# An antibody Fv against a MafI family immunity protein

The binder covered an acidic surface on a MafI family immunity protein from Gammaproteobacteria, where a helical face with exposed aromatic and aliphatic side chains met a carboxylate-rich loop. Structures and changes in binding were all computed, and none was measured.

Target: MSDSIDIKIANKKVSTLLNQCREVLCEDAIGEVVHYIEHSEPEIAFEGLLIELMQVDELPQNVDKISCIELGKHLNLDSESVLDDDFWAKFITFIQKPTGSS

Starting Fv: VH: QVQLVESGGGVVQPGGSLRLSCAASGFTFSESHMHWVRQVPGKGLEWVAIILPTGYWKYYADSVQGRFTISRDNSKKTLFLRMNSLRAEDTAVYYCAKQLYGEKVFEYWGQGTLVTVSS VL: DIQMTQSPSTLSASVGDRVTITCRASQGVEDKLAWYQQKPGKAPKLLIYKASTLQSGVPSRFSGSGSGTEFTLTITSLQPEDFATYYCQQYRKHITFGQGTKVEIK

In silico complex, binder last:
Amino acid sequence: MSDSIDIKIANKKVSTLLNQCREVLCEDAIGEVVHYIEHSEPEIAFEGLLIELMQVDELPQNVDKISCIELGKHLNLDSESVLDDDFWAKFITFIQKPTGSS
Amino acid sequence: QVQLVESGGGVVQPGGSLRLSCAASGFTFSESHMHWVRQVPGKGLEWVAIILPTGYWKYYADSVQGRFTISRDNSKKTLFLRMNSLRAEDTAVYYCAKQLYGEKVFEYWGQGTLVTVSS
Amino acid sequence: DIQMTQSPSTLSASVGDRVTITCRASQGVEDKLAWYQQKPGKAPKLLIYKASTLQSGVPSRFSGSGSGTEFTLTITSLQPEDFATYYCQQYRKHITFGQGTKVEIK
Repeated sequence: MSDSIDIKIANKKVSTLLNQCREVLCEDAIGEVVHYIEHSEPEIAFEGLLIELMQVDELPQNVDKISCIELGKHLNLDSESVLDDDFWAKFITFIQKPTGSS
Repeated sequence: QVQLVESGGGVVQPGGSLRLSCAASGFTFSESHMHWVRQVPGKGLEWVAIILPTGYWKYYADSVQGRFTISRDNSKKTLFLRMNSLRAEDTAVYYCAKQLYGEKVFEYWGQGTLVTVSS
Repeated sequence: DIQMTQSPSTLSASVGDRVTITCRASQGVEDKLAWYQQKPGKAPKLLIYKASTLQSGVPSRFSGSGSGTEFTLTITSLQPEDFATYYCQQYRKHITFGQGTKVEIK
């Protein structure tokens, strides 16, 4: 992420995704994602958010999976993780799960 | 001037525990990604763990997962590694390292502290 | 994991020599390659990252090149303080290091 306009767009997209996911996340996790958005670290915020979602094993129905994958690629997380070196493989497996188990 | 000073190394029996510390100065510790990297005698370097600036997110090499805990105290500018269930293969010099912004490379290293796991 | 193989293991050279060290990755790592210098009893020192970017304070006689799977560290005029062990590191996926190349006085 090398452009201030790209960072602002990415921050807004991660913030929107976070807002869609608040009901399934604990307050500490939400606070951490917000922290990294506010410090203009959207790649950390996104990877951390998805790691927390994978731990609770739940993705809200209103999340657009294609947009989520595109955001991850825009942040270069398909080639370079910030936290978990195996993030992308785990994320793709997670996001491609059927969401119909109510 | 950036300084990282490790301490807490020593000789311990297999199955034992040890806590390493790293005192940091000369940079904004609370904004830095911090790592432990070890160097096994007769072998190369091995990455051990990362902890992010707030201390909430952390990750470990498979070889130490479940046995080692990385932590930090930003008010004291100190990084920690608690090592439990130590094995002979954990014998190494342990380095505290500050990551370069934006690249998973280590721009500053401490002097290292030796951990010897021996019966 | 991506294995990093350095060659040669040991290199004998004289002051003023041009020295070339090679690092090969078992899979492509793009430009996510760093070089470190380590002197006995000291921590490694970062020389180069992103294959060819010189770290601040590193003399211009050090240079890095390569991409993908093969990388080279070059010292264009070896100085007395350059006798050390050199390590490559990839950071494309996980973090792994080469086993080192020792540059010794001839």

Heavy- and light-chain residues carry the prefixes H: and L:, and target residues carry none. Numbering is sequential along each chain. Each design was compared with the working design, the best so far, which was initially the starting Fv.

1. Methionine replaced H:Leu52, which lay against Leu83, and aspartate replaced L:His94, which touched Asp85 and hydrogen-bonded to Asp86. The pair hurt predicted binding badly. No reliable pose emerged. A carboxylate beside two target aspartates may have been repelled, but the mutations were not separated.

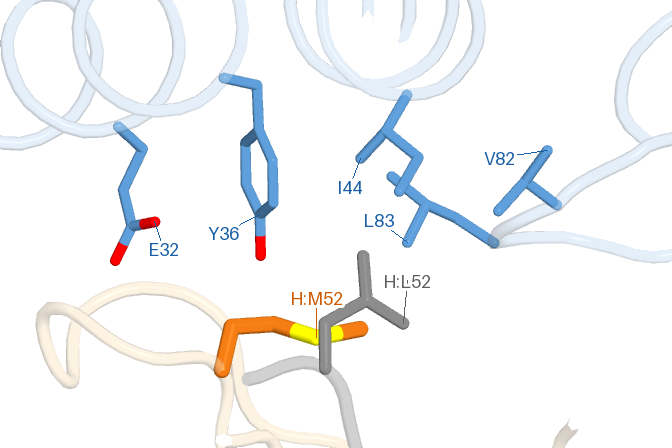
Methionine in place of H:Leu52 near Tyr36, Val82 and Leu83, with the old side chain gray, the new one orange and target residues blue. In every panel, a dashed line is a polar contact in that particular model; the description keeps to bonds found in a majority of the models.

2. Lysine replaced H:Tyr56, which rested on Asp28, Ala29 and Glu32, and aspartate replaced H:Tyr101, a hydrogen-bond partner of Glu41. With this variant, the modelled Fv bound far more loosely. H:Lys56 formed salt bridges with Asp28 and Glu52, while H:Asp101 found no lasting partner. The new ion pairs apparently could not repay the loss of the two tyrosines.

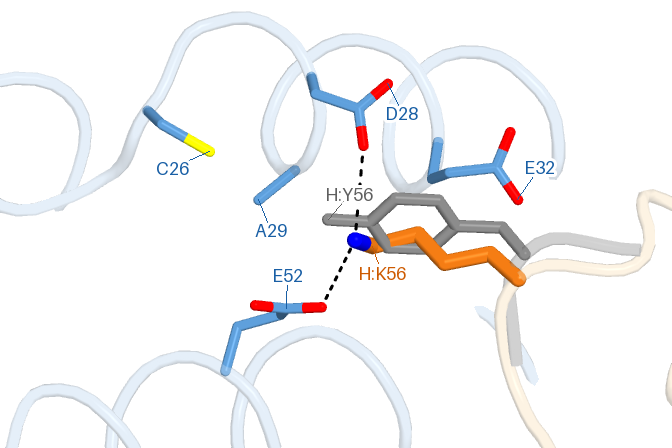
Lysine in place of H:Tyr56 near Asp28, Glu32 and Glu52.

3. Valine was put in place of H:Tyr56, on its helical patch, and phenylalanine in place of L:Ile95, which grazed Asp85. Introducing them sharply lowered predicted affinity. The complex could not be modelled with confidence, so either lost ring packing or added light-chain bulk could have been responsible.

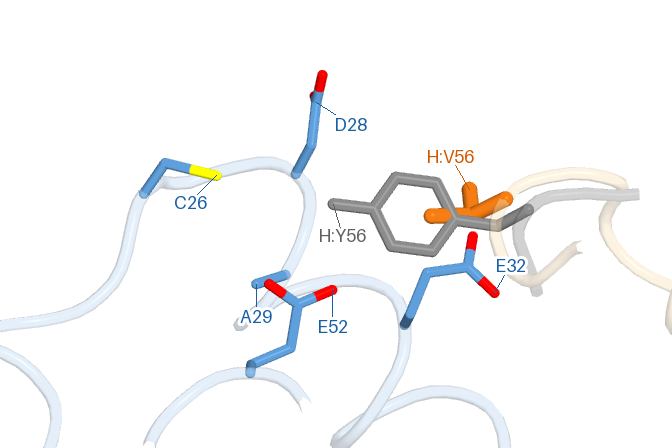
Valine in place of H:Tyr56 near Asp28, Ala29 and Glu32.

4. Serine alone replaced H:Lys104, which hydrogen-bonded to the backbone and side chain of Ser81, lay against Val82 and paired with Asp85. This greatly harmed predicted binding. No dependable pose remained. Serine, short and neutral, presumably could not replace a side chain that held the target loop through both reach and charge.

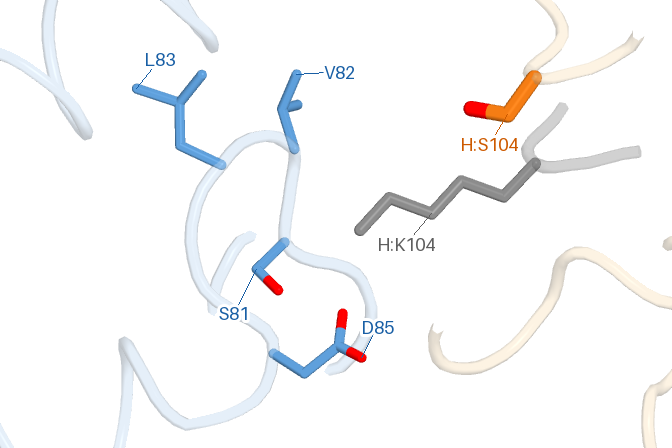
Serine in place of H:Lys104 near Ser81, Val82 and Asp85.

5. Proline replaced H:Thr54, which touched His35 and hydrogen-bonded to Glu32 and Tyr36, while histidine replaced H:Tyr56 beside Ala29. The variant was expected to bind much more weakly. Its placement was uncertain. Proline lacks both a hydroxyl and a backbone NH, which may have mattered, though histidine could also have contributed.

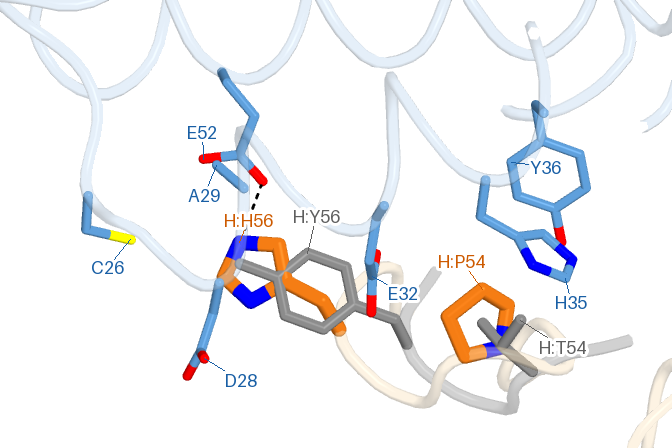
Histidine in place of H:Tyr56 and proline in place of H:Thr54 near Glu32, His35 and Tyr36.

6. Threonine took the place of H:Tyr56, over Asp28, Ala29 and Glu32, and histidine that of L:Tyr91, which brushed Glu80. Predicted affinity fell steeply. With no trustworthy pose, contacts could not explain the loss, although threonine offers much less packing surface than tyrosine.

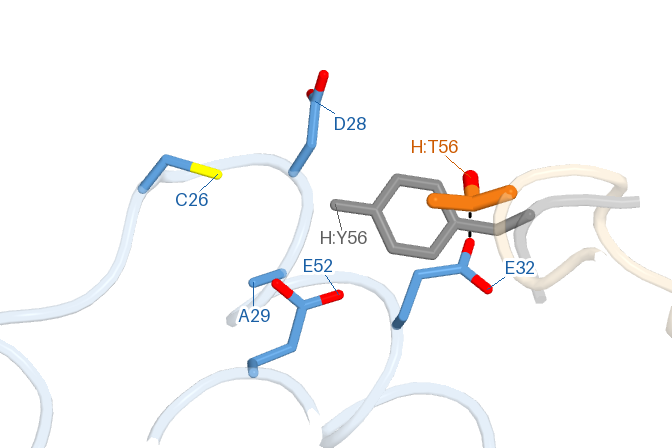
Threonine in place of H:Tyr56 near Asp28, Ala29 and Glu32.

7. Phenylalanine replaced H:Tyr59, which lay against Leu83 and Asp84. Removing this hydroxyl hurt predicted binding. The ring kept both contacts and added Ile51, but H:Lys104 lost its hydrogen bonds to Ser81. A polar group here may have helped seat the Fv on the loop.

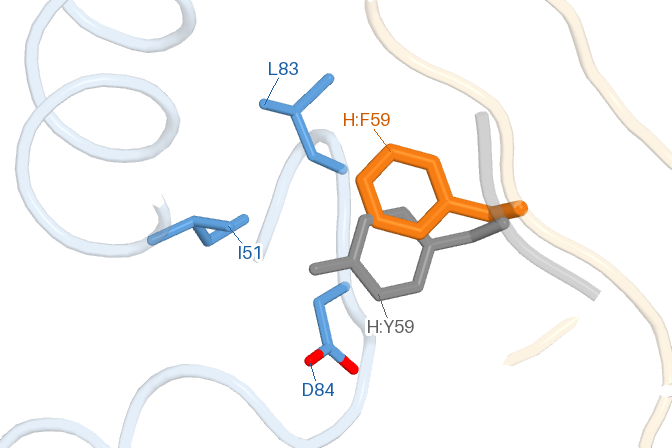
Phenylalanine in place of H:Tyr59 near Ile51, Leu83 and Asp84.

8. Phenylalanine in place of H:Tyr59, by Leu83 and Asp84, was combined with glutamate in place of H:Tyr56, by Asp28 and Glu32. The Fv was then predicted to bind far more loosely. No convincing pose was found. Phenylalanine alone had cost less, suggesting that glutamate added harm among the target's carboxylates.

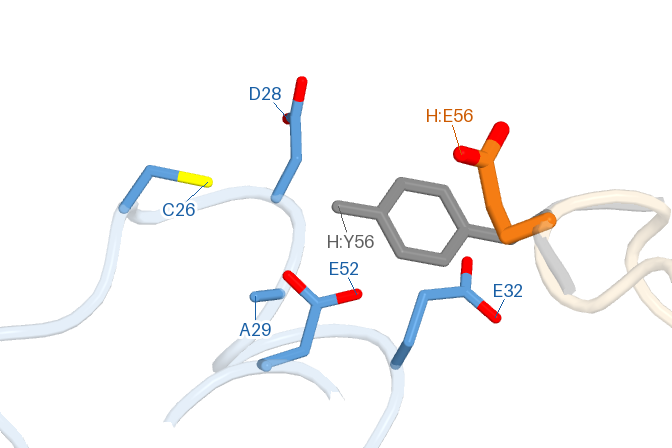
Glutamate in place of H:Tyr56, laid onto the earlier design's pose, near Asp28, Glu32 and Glu52.

9. Isoleucine replaced H:Tyr56 on the helix, and lysine replaced L:Arg92, which touched Ser79 and hydrogen-bonded to its backbone. Introducing both greatly lowered computed affinity. Lysine preserved the Ser79 contacts, whereas isoleucine reached only Glu32 and H:Thr54 stopped packing against Tyr36. Reduced coverage of the helix was the likelier cause.

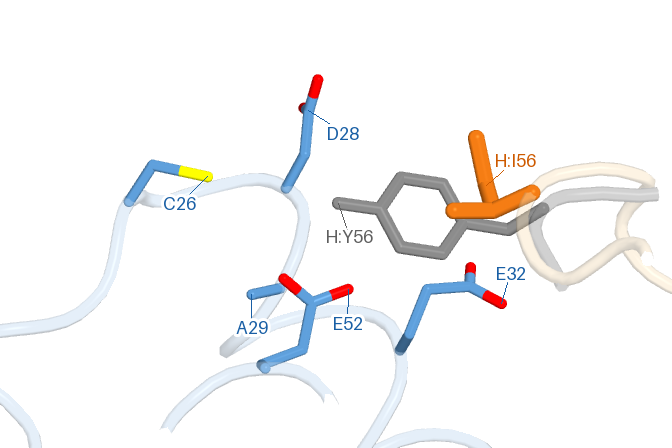
Isoleucine in place of H:Tyr56 near Asp28, Ala29 and Glu32.

10. Aspartate was put in place of H:Leu52, the neighbor of Leu83. It helped predicted binding, and this became the working design. H:Asp52 hydrogen-bonded to Tyr36, a gain that perhaps outweighed its closeness to the negative Glu32 and the loss of packing between H:Thr54 and Glu32.

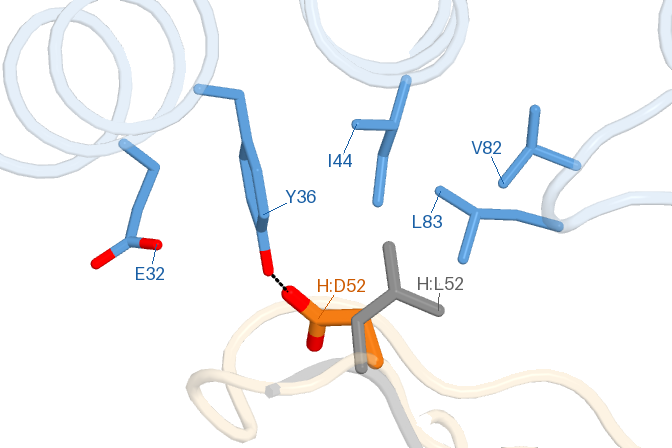
Aspartate in place of H:Leu52 near Glu32, Tyr36 and Leu83.

11. Histidine replaced H:Tyr59, then touching Ile51, Leu83 and Asp84, and arginine replaced H:Gly102, which skimmed Glu80. The modelled Fv bound more tightly, and both mutations were carried forward. Histidine hydrogen-bonded to Asp84 and arginine formed salt bridges with Glu41 and Glu43, although H:Pro53 left Tyr36. Both residues plausibly suited the acidic surface, but neither was tested alone.

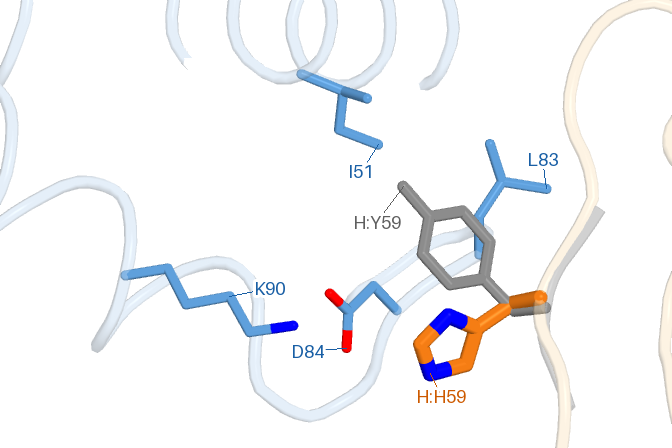
Histidine in place of H:Tyr59 near Leu83 and Asp84.

12. Leucine returned in place of H:Asp52, which bonded to Tyr36 near Glu32, and threonine replaced H:Lys58, which had no steady partner. Together they raised predicted affinity, giving a new working design. Leucine settled against Val82 and Leu83, and threonine grazed Leu83. H:Pro53 regained Tyr36, and H:Thr54 regained its Glu32 packing and added a hydrogen bond to Tyr36. Bonds from H:Tyr101 and H:Arg102 to Glu41, and from H:Lys104 to the Val82 backbone, were lost. Since aspartate had helped earlier, the preference at H:52 may have depended on its surroundings, or threonine may have supplied the gain.

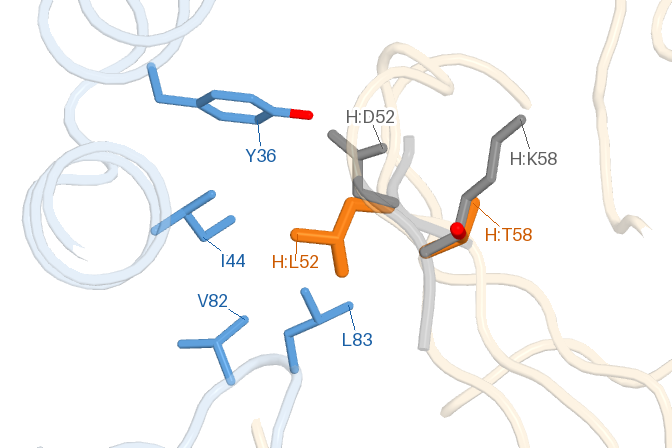
Leucine in place of H:Asp52 and threonine in place of H:Lys58 near Tyr36, Val82 and Leu83.

13. Isoleucine replaced H:Tyr101, now only brushing Glu41, and lysine replaced L:Arg92, bonded to the Ser79 backbone. Predicted binding was essentially unchanged, and neither was kept. Isoleucine made no lasting contact, while lysine retained the hydrogen bond, which apparently accepted either donor.

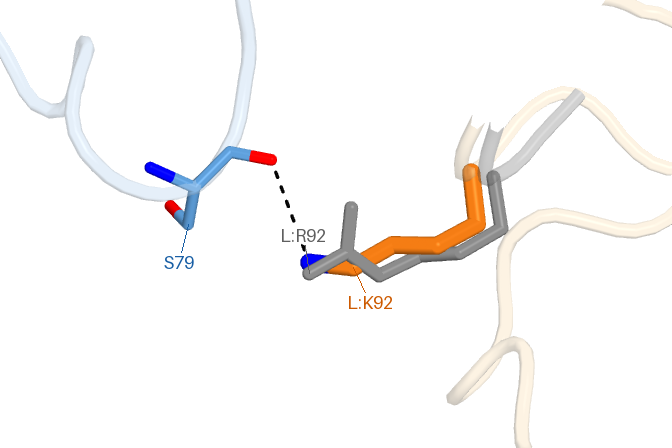
Lysine in place of L:Arg92 near Ser79.

14. Arginine was put in place of L:Lys93, which formed a salt bridge with Asp86. The variant was expected to bind about as before and was set aside. The bridge persisted, suggesting that either cation served.

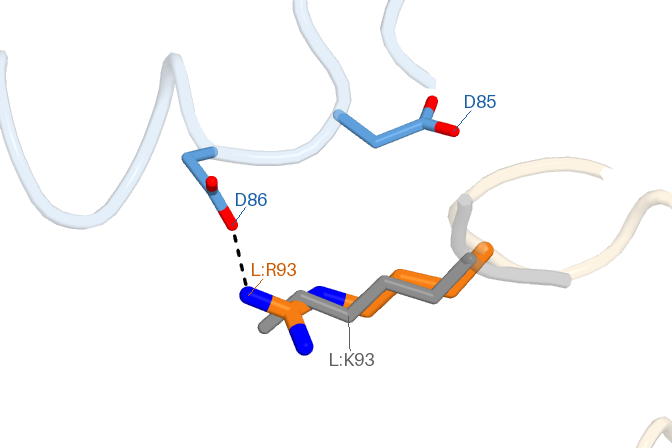
Arginine in place of L:Lys93 near Asp85 and Asp86.

15. Methionine replaced H:Pro53, which rested on Tyr36. Introducing it lowered predicted affinity. Methionine reached His35, Tyr36 and His39, and other heavy-chain contacts appeared, but H:Thr54 lost both hydrogen bonds to Tyr36 and H:Leu52 left Val82. Proline's rigidity probably positioned its neighbors, which seemed to matter more than extra contacts.

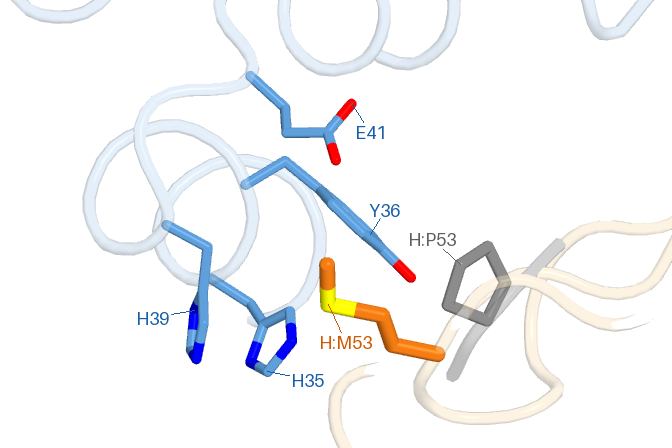
Methionine in place of H:Pro53 near His35, Tyr36 and His39.

16. Threonine alone replaced H:Tyr101, at the fringe of Glu41. It made little difference to predicted binding and was not retained. Threonine had no steady partner, so the ring appeared dispensable in this working design.

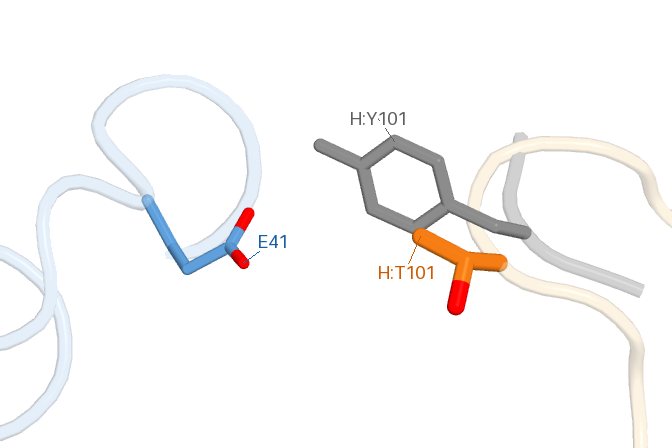
Threonine in place of H:Tyr101 near Glu41.

17. Aspartate replaced H:Tyr56, which covered Asp28, Ala29 and Glu32 and hydrogen-bonded to the Ala29 backbone, while phenylalanine replaced H:Tyr101 near Glu41. The modelled Fv bound far more loosely. Aspartate touched only the like-charged Glu32, and packing by H:Leu52, H:Trp57 and L:Lys32 diminished. Phenylalanine still brushed Glu41, and H:101 had just tolerated other residues, making aspartate the probable cause.

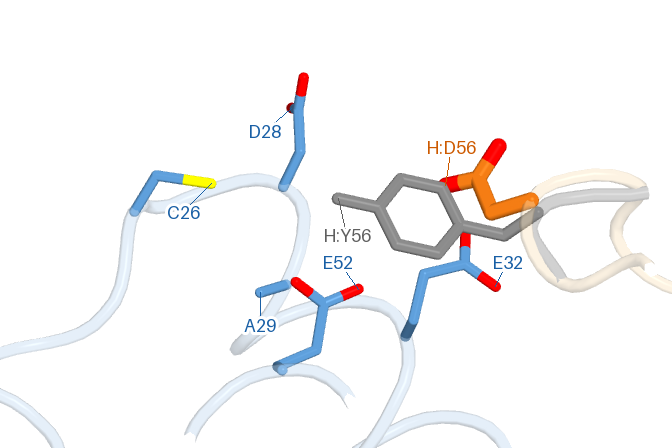
Aspartate in place of H:Tyr56 near Asp28, Ala29 and Glu32.

Design 12 was the best overall, with a confidently modelled interface and far better predicted binding than the starting Fv. It differed from the start by H:Thr58, H:His59 and H:Arg102.

Final Fv: VH: QVQLVESGGGVVQPGGSLRLSCAASGFTFSESHMHWVRQVPGKGLEWVAIILPTGYWTHYADSVQGRFTISRDNSKKTLFLRMNSLRAEDTAVYYCAKQLYREKVFEYWGQGTLVTVSS VL: DIQMTQSPSTLSASVGDRVTITCRASQGVEDKLAWYQQKPGKAPKLLIYKASTLQSGVPSRFSGSGSGTEFTLTITSLQPEDFATYYCQQYRKHITFGQGTKVEIK

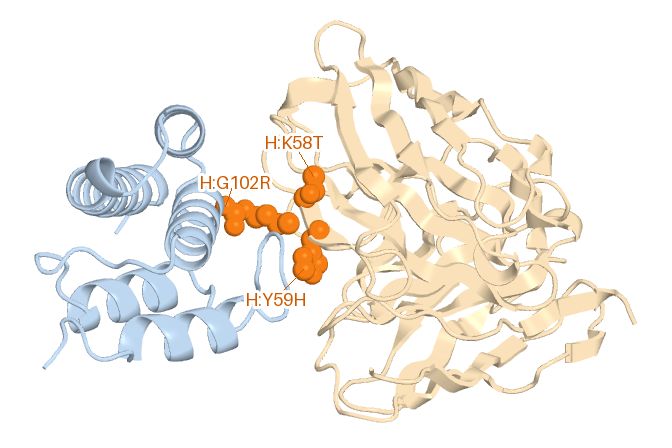
The final complex, with the target pale blue, the binder pale orange and side chains that differ from the start as orange spheres.

On the helical face, the predictions favored shape and aromatic packing. H:Pro53 and H:Thr54 held Tyr36, and H:Trp57, never varied, lay among Val33, Tyr36, Ile44 and Gly48 while hydrogen-bonding to Glu52. Every design lacking H:Tyr56 fared far worse, although each carried a second mutation.

Around the acidic loop and nearby glutamates, the predictions favored cations and hydrogen-bond donors: above all H:Lys104 at Ser81 and Asp85, along with L:Lys32 at Glu80, L:His94 at Asp86, and the jointly introduced H:His59 at Asp84 and H:Arg102 at Glu43. Lysine or arginine served at L:92 and L:93, H:101 became permissive, and H:52 accommodated leucine or aspartate according to context. They argued against replacing H:Pro53 or H:Tyr56, shortening H:Lys104, making H:59 wholly nonpolar and, more tentatively, placing carboxylates at H:56 or L:94.